# A nanobody against dihydroorotate dehydrogenase

The binder covers a patch of dihydroorotate dehydrogenase built around a largely hydrophobic strand, with short helices and several acidic side chains nearby. All structures and binding effects here are computed rather than measured.

Target: MLIYKILRSDEWAALQAAGETLGAPVDLADGYIHFSTAETVAATAAKYFTDETGLWLLAVDVDACGAALKWEPARDTLFPHLYRSLSLAEVVWAKPLPLGDDGHIFPEL

Starting nanobody: QVQLQESGGGLVQPGGSLRLSCAASGSIFSFGTMGWYRQTPGNQRELVATINFLGAIKYADSLKGRFTISRENAENTVYLQMNSLKPEDTAIYYCKYISLSESGRVSSYWGQGTQVTVSS

In silico complex, binder last:
Amino acid sequence: MLIYKILRSDEWAALQAAGETLGAPVDLADGYIHFSTAETVAATAAKYFTDETGLWLLAVDVDACGAALKWEPARDTLFPHLYRSLSLAEVVWAKPLPLGDDGHIFPEL
Amino acid sequence: QVQLQESGGGLVQPGGSLRLSCAASGSIFSFGTMGWYRQTPGNQRELVATINFLGAIKYADSLKGRFTISRENAENTVYLQMNSLKPEDTAIYYCKYISLSESGRVSSYWGQGTQVTVSS
């Protein structure tokens, strides 16, 4: 099972340069890294990244996250939250997330 | 689509070494991440090591320093060098491959597993 993180281009570059990240500013403020599922990531993009360009979609394998990944309720469903830094090595792929006419264009998830 | 063939398992004495290999074949895309997981009876598979599409490597914290993962991209093969083996390393070791298909669908594949037994 894969879980997904949307990063801005500078955030993705910082992860690559440092080899790890504590997440975006909202993740730092909340004390854990917010992830989405295949079912929720498009809604996350529409709600929090409206009309933004320069986005990256990162995939992380749940099997590699261990006990620090917790599924917690938000907005009528469970969301994956990582209670530690994300390592670059845990990113199983990353792709540009381009903005199209009707929101961001996702690969088949 | 993708088939994974593990080899290199077997019986070894404590303190010994083994080298596992996993060859991937079939419809291989350029954005693969490969890794090793292990499983004992009655437990979930646990991470041993991964090497991602960028070449970044992660080890399970408890195994750091004893195991080394490497990847031969020209042959789509990943290796796990296991040194200083202990009886608690006894498990079935599984190769995992994560890729995009030609349609852009992300898929994961597991090998059949290879048994590693560390016993005097």
């Amino acid at each position: 099972m894969l879980i997904y993180k949307i990063l801005r281009s500078d955030e993705w570059a910082a992860l690559q340069a440092a080899g790890e990240t504590l997440g975006a500013p909202v993740d730092l403020a909340d004390g854990y890294i917010h992830f989405s599922t295949a079912e929720t990531v498009a809604a996350t993009a529409a709600k929090y990244f409206t009309d933004e360009t320069g986005l990256w979609l990162l995939a992380v394998d749940v099997d590699a996250c261990g006990a620090a990944l917790k599924w917690e309720p938000a907005r009528d469903t469970l969301f994956p939250h990582l209670y530690r830094s994300l390592s670059l090595a845990e990113v199983v792929w990353a792709k540009p997330l381009p903005l199209g006419d009707d929101g961001h264009i996702f690969p088949e998830l | 689509q993708v088939q994974l063939q593990e080899s290199g398992g077997g019986l070894v004495q404590p303190g010994g070494s083994l080298r596992l290999s996993c060859a991937a074949s079939g419809s291989i895309f350029s954005f693969g991440t490969m890794g090793w997981y292990r499983q004992t009876p009655g437990n979930q598979r646990e991470l041993v090591a991964t090497i991602n599409f960028l070449g970044a490597i992660k080890y399970a914290d408890s195994l750091k320093g004893r195991f080394t993962i490497s990847r031969e991209n020209a042959e789509n093969t990943v290796y796990l060098q296991m040194n200083s083996l202990k009886p608690e390393d006894t498990a079935i070791y599984y190769c995992k491959y994560i890729s995009l298909s030609e349609s852009g669908r992300v898929s994961s594949y597991w090998g059949q597993g290879t048994q590693v037994t560390v016993s005097s």

Residues are numbered sequentially along each chain, without an antibody scheme. Every swap is in the binder, and each trial is compared with the working design, the best so far.

## Trial 1: E102R + V106A

In CDR3, E102 has no steady partner, while V106 rests against target L2 and W93. As a result of these swaps, predicted affinity decreases. No reliable binding arrangement emerges, perhaps because alanine is too small to cover that hydrophobic pair. The starting design stays.

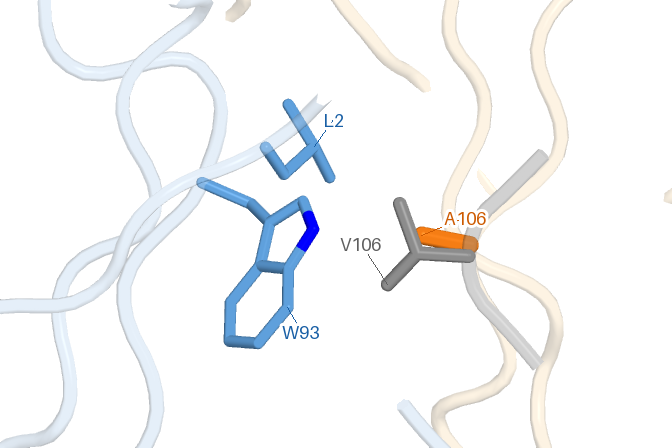
V106A beside target L2 and W93, with the old side chain gray, the new one orange and target residues blue. The close-ups each come from a single predicted structure, whose polar contacts are dashed; the discussion ignores those that don't recur across predictions.

## Trial 2: T33A + L100V

T33 in CDR1 lies against target V92 and hydrogen-bonds to its backbone; L100 in CDR3 contacts target K95. The variant is predicted to bind better and becomes the working design.

A33 only grazes V92, and V100 now meets target W93. In CDR2, N52 gains target A89 and L54 gains target L88, while F53 loses target A94. Smaller side chains may let the loops settle closer, though neither swap can be credited alone.

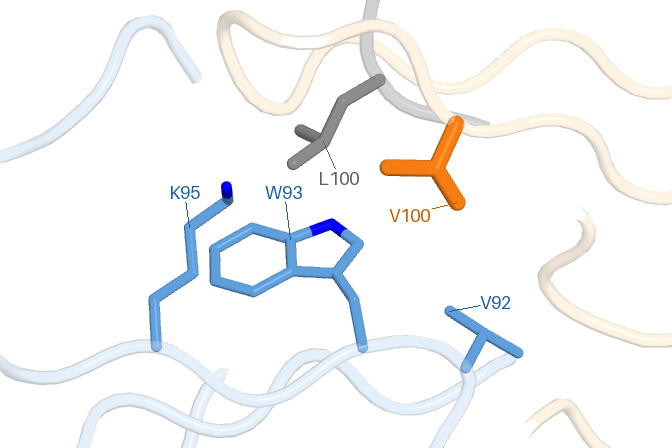
L100V with target V92, W93 and K95.

## Trial 3: I98P + S103N

In CDR3, I98 sits against target D61 and V92, and S103 hydrogen-bonds to target E108. Modelled binding drops sharply, and the pair is discarded. The binder's placement becomes uncertain, possibly because proline restricts the backbone and removes an amide hydrogen.

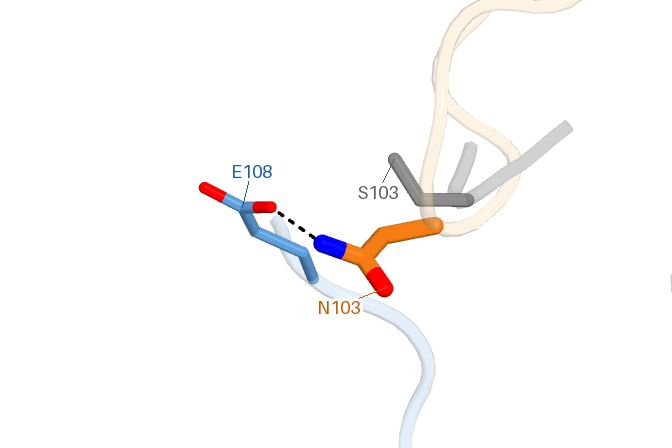
S103N beside target E108.

## Trial 4: E102R + R105G

E102 still lacks a partner, whereas R105 in CDR3 forms a salt bridge with target E108. Together the swaps improve predicted binding, and both are kept.

Neither new residue touches the target steadily, so contacts do not explain the gain. Arginine at 102 is evidently tolerated here, which points toward V106A as the problem in trial 1.

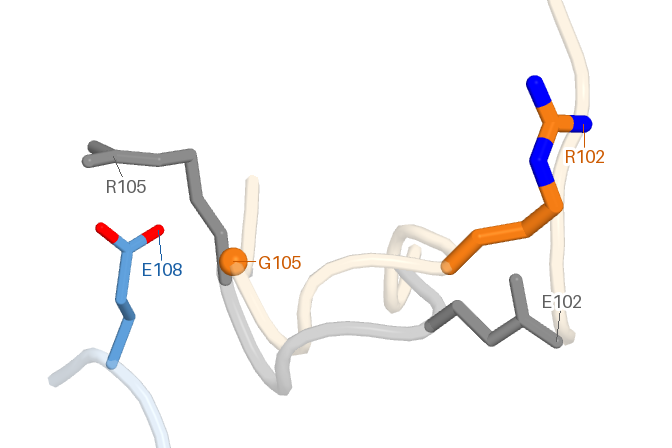
R105G and E102R with target E108.

## Trial 5: F53Y + I57H

In CDR2, F53 lies across target V91, V92 and W93, and I57 brushes target A89. With these swaps, the binder is expected to bind more loosely, so neither is adopted.

Y53 keeps those contacts and adds a hydrogen bond to the target's A94 backbone; H57 skims target S87 and A89. Stripping water from the new polar groups may cost more than that bond repays.

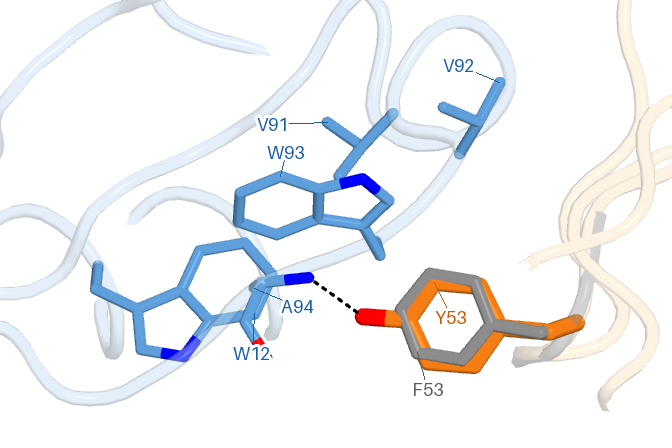
F53Y among target W12, V91, V92, W93 and A94.

## Trial 6: F53D + L54I

F53 covers the target's V91–W93 stretch, and its neighbor L54 contacts target W12 and L88. Bearing these swaps, the binder is predicted to bind far less strongly, and both are dropped. No dependable complex forms. Aspartate puts a charge on a hydrophobic surface, a likely penalty, and isoleucine's branching may also fit poorly.

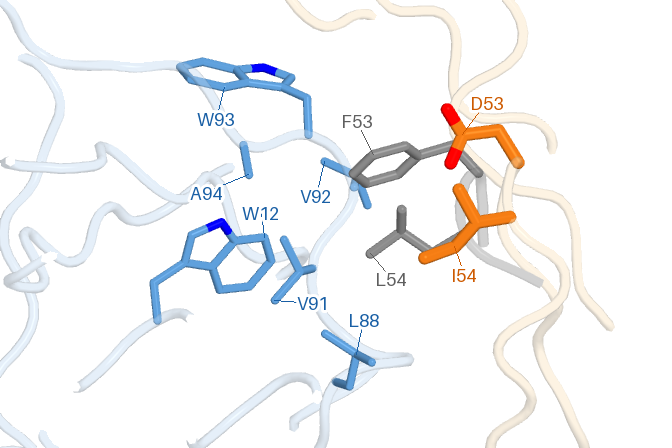
F53D and L54I laid onto the earlier design's pose, near target W12, L88 and V91–A94.

## Trial 7: N52R + I98L

N52 hydrogen-bonds to the target backbone at L88 and V91 and touches A89; I98 contacts target D61 and V92. Computed affinity falls steeply, leaving the working design unchanged. The binder finds no clear position. Arginine is probably too long to reproduce asparagine's close backbone bonds, though leucine may contribute.

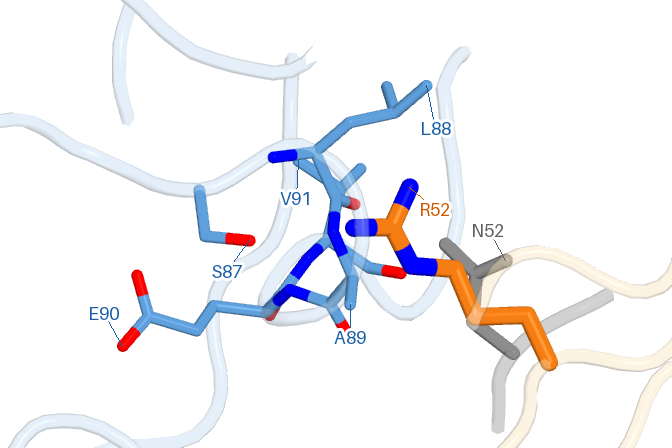
N52R laid onto the earlier design's pose, beside target S87–V91.

## Trial 8: G32N + A33T

Both CDR1 residues, G32 and A33, make only glancing contact with target V92. Predicted binding is much worse, and the pair is set aside. The docking is unresolved. Since the starting design accommodates T33, suspicion falls on G32N: the loop may need glycine's small size or backbone freedom.

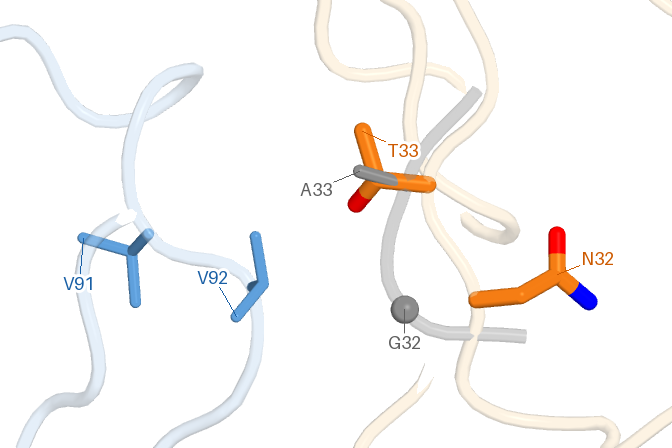
A33T and G32N laid onto the earlier design's pose, near target V91 and V92.

## Trial 9: S103G + G105R

S103 now just brushes target E108, and G105 has no steady partner. Modelled binding rises sharply, making this the working design.

The G103 backbone hydrogen-bonds to target K95. The restored R105 lies against target E108 and forms a salt bridge, and both G104 and R105 make backbone-to-backbone hydrogen bonds with E108. Trial 4 improves while losing R105, so the arginine's value probably depends on context: glycine at 103 may let the loop turn into place.

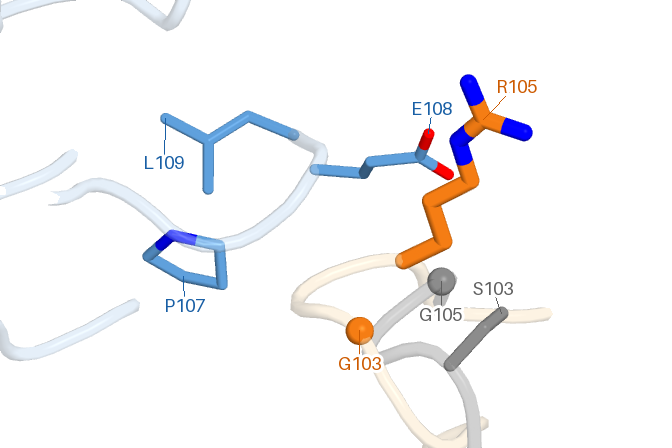
S103G and G105R with target P107, E108 and L109.

## Trial 10: G32N + S108F

G32 lightly touches target V91 and V92, while the binder's S108 in CDR3 makes no lasting contact. The swaps greatly weaken predicted binding and are not kept. The complex is poorly defined. G32N is again a suspect, although the bulky phenylalanine could disturb CDR3.

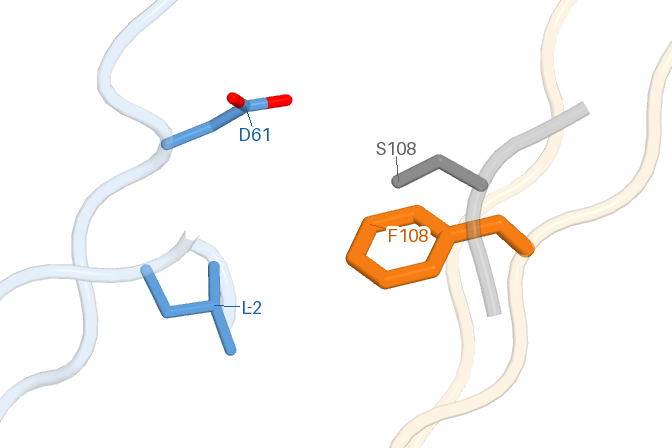
S108F near target L2 and D61.

## Trial 11: K96R + I98M

K96 in CDR3 forms salt bridges with target D61 and D63, and I98 rests on target D61 and V92. With these swaps, the binder is expected to bind far more loosely, so the working design stands.

R96 and M98 keep the same partners. V106 gains target V92, but R105 loses its backbone hydrogen bond to target E108. The longer side chains may nudge CDR3 out of position, although so small a change hardly explains so large a loss.

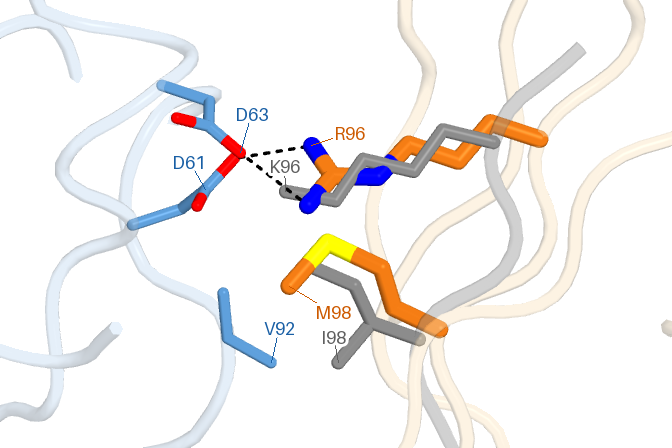
I98M and K96R with target D61, D63 and V92.

## Trial 12: K58Y + G103W

K58 in CDR2 touches target E90 and sits near the like-charged target R84; G103 bonds to target K95 through its backbone. The variant binds much less strongly in the prediction and is discarded. No convincing arrangement remains. Tryptophan may obstruct the CDR3 turn, and tyrosine gives up a charge complementary to E90.

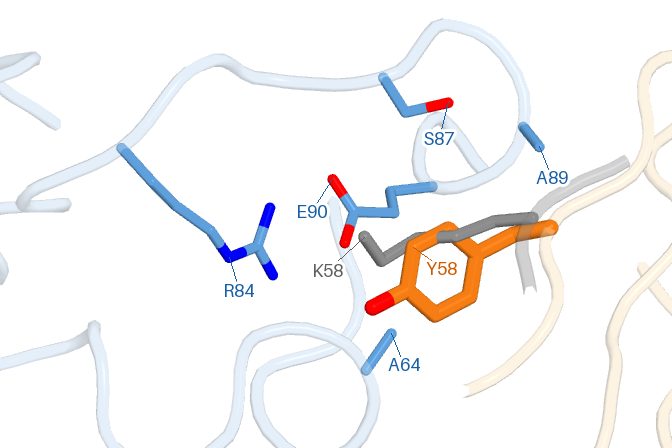
K58Y among target A64, R84, S87, A89 and E90.

## Trial 13: F31I + G32N

In CDR1, F31 has no steady target contact, and G32 grazes target V91 and V92. Predicted affinity decreases greatly, and neither swap survives. The binder's location is unclear. This fits a need for glycine at 32, though F31 might support the loop internally.

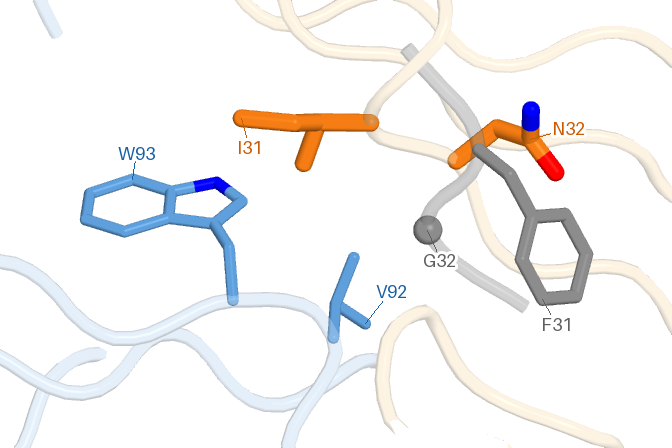
G32N and F31I near target V92 and W93.

## Trial 14: L54F + A56W

In CDR2, L54 contacts target W12 and L88, and A56 nestles against target L88 and A89. Computed binding is far poorer, so the pair is dropped. No trustworthy fit appears. Two aromatic rings probably overfill a space that suits smaller hydrophobic groups.

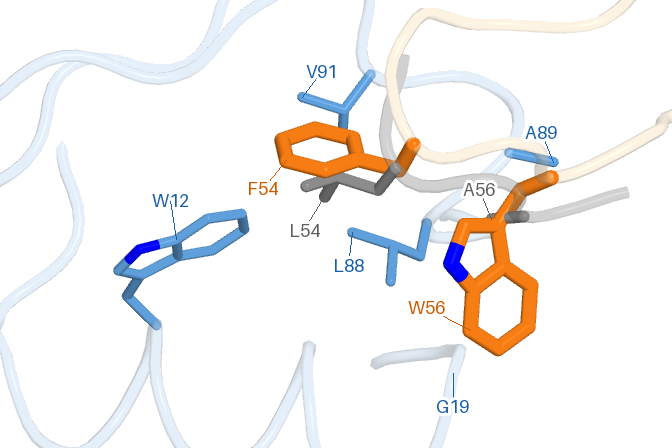
A56W and L54F with target W12, G19, L88, A89 and V91.

## Trial 15: G32N + K58A

G32 sits at the edge of target V91 and V92, and K58 lies against target E90. Modelled binding drops steeply, and the working design is retained. The placement is again uncertain. Alanine cannot match lysine's reach or charge, but every G32N variant fares this poorly, so the effect of K58A cannot be separated.

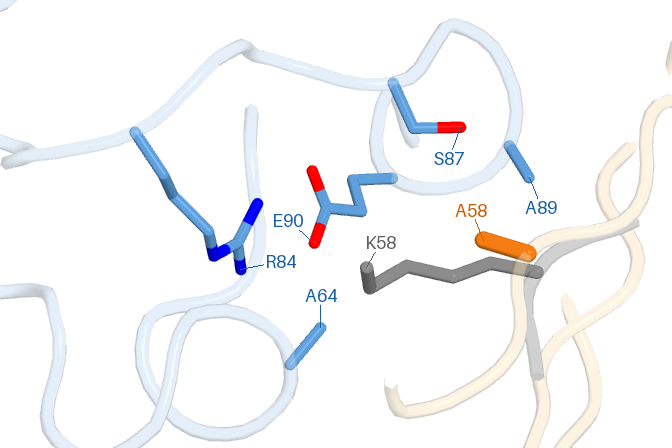
K58A near target A64, R84, S87, A89 and E90.

## Trial 16: A56G + I98P

A56 contacts target L88 and A89, and I98 contacts target D61 and V92. These swaps severely weaken predicted binding and are left out. No well-defined complex results. Glycine removes a packing methyl group, and proline may distort CDR3, as suspected in trial 3.

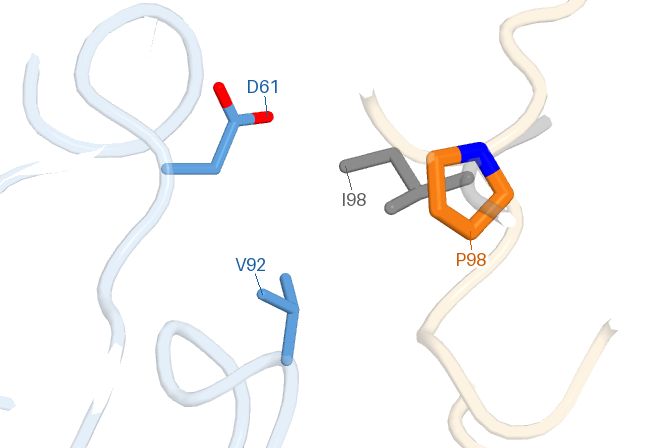
I98P laid onto the earlier design's pose, beside target D61 and V92.

## What this target wants

The best design comes from trial 9 and carries T33A + L100V + E102R + S103G, with R105 back as it began. It has a confidently modelled interface and is predicted to bind far better than the start.

Final nanobody: QVQLQESGGGLVQPGGSLRLSCAASGSIFSFGAMGWYRQTPGNQRELVATINFLGAIKYADSLKGRFTISRENAENTVYLQMNSLKPEDTAIYYCKYISVSRGGRVSSYWGQGTQVTVSS

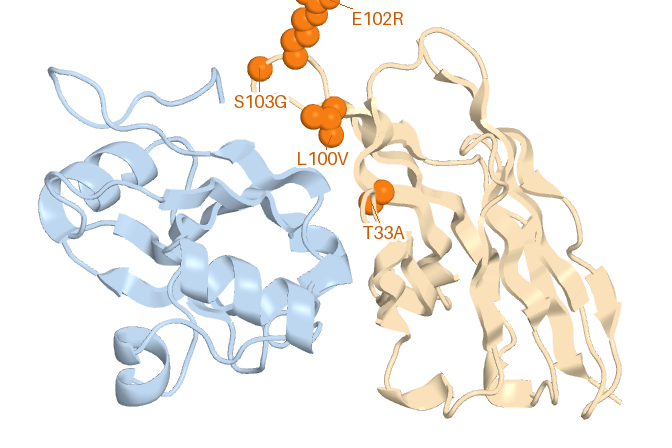
The whole final complex, with the target pale blue, the binder pale orange and side chains that differ from the start as orange spheres.

The predictions favor closely fitted hydrophobic side chains: binder F53, I98 and V100 over target V91–W93, L54 and A56 on the W12, L88 and A89 patch, and V106 against L2. Binder N52 supplies short hydrogen bonds to the target backbone, and framework Y37 contacts target D63 and A64.

They also favor positive charges facing the target's acids: K96 at D61 and D63, K58 at E90, and R105 at E108. Glycines at binder positions 103 and 104 appear to let the CDR3 backbone bond to the target.

Variants with asparagine at binder position 32, arginine at 52, a polar or charged group at 53, aromatics at 54 and 56, or any tested replacement of I98 are predicted to bind worse. Because swaps always come in pairs, these are likely liabilities rather than isolated effects.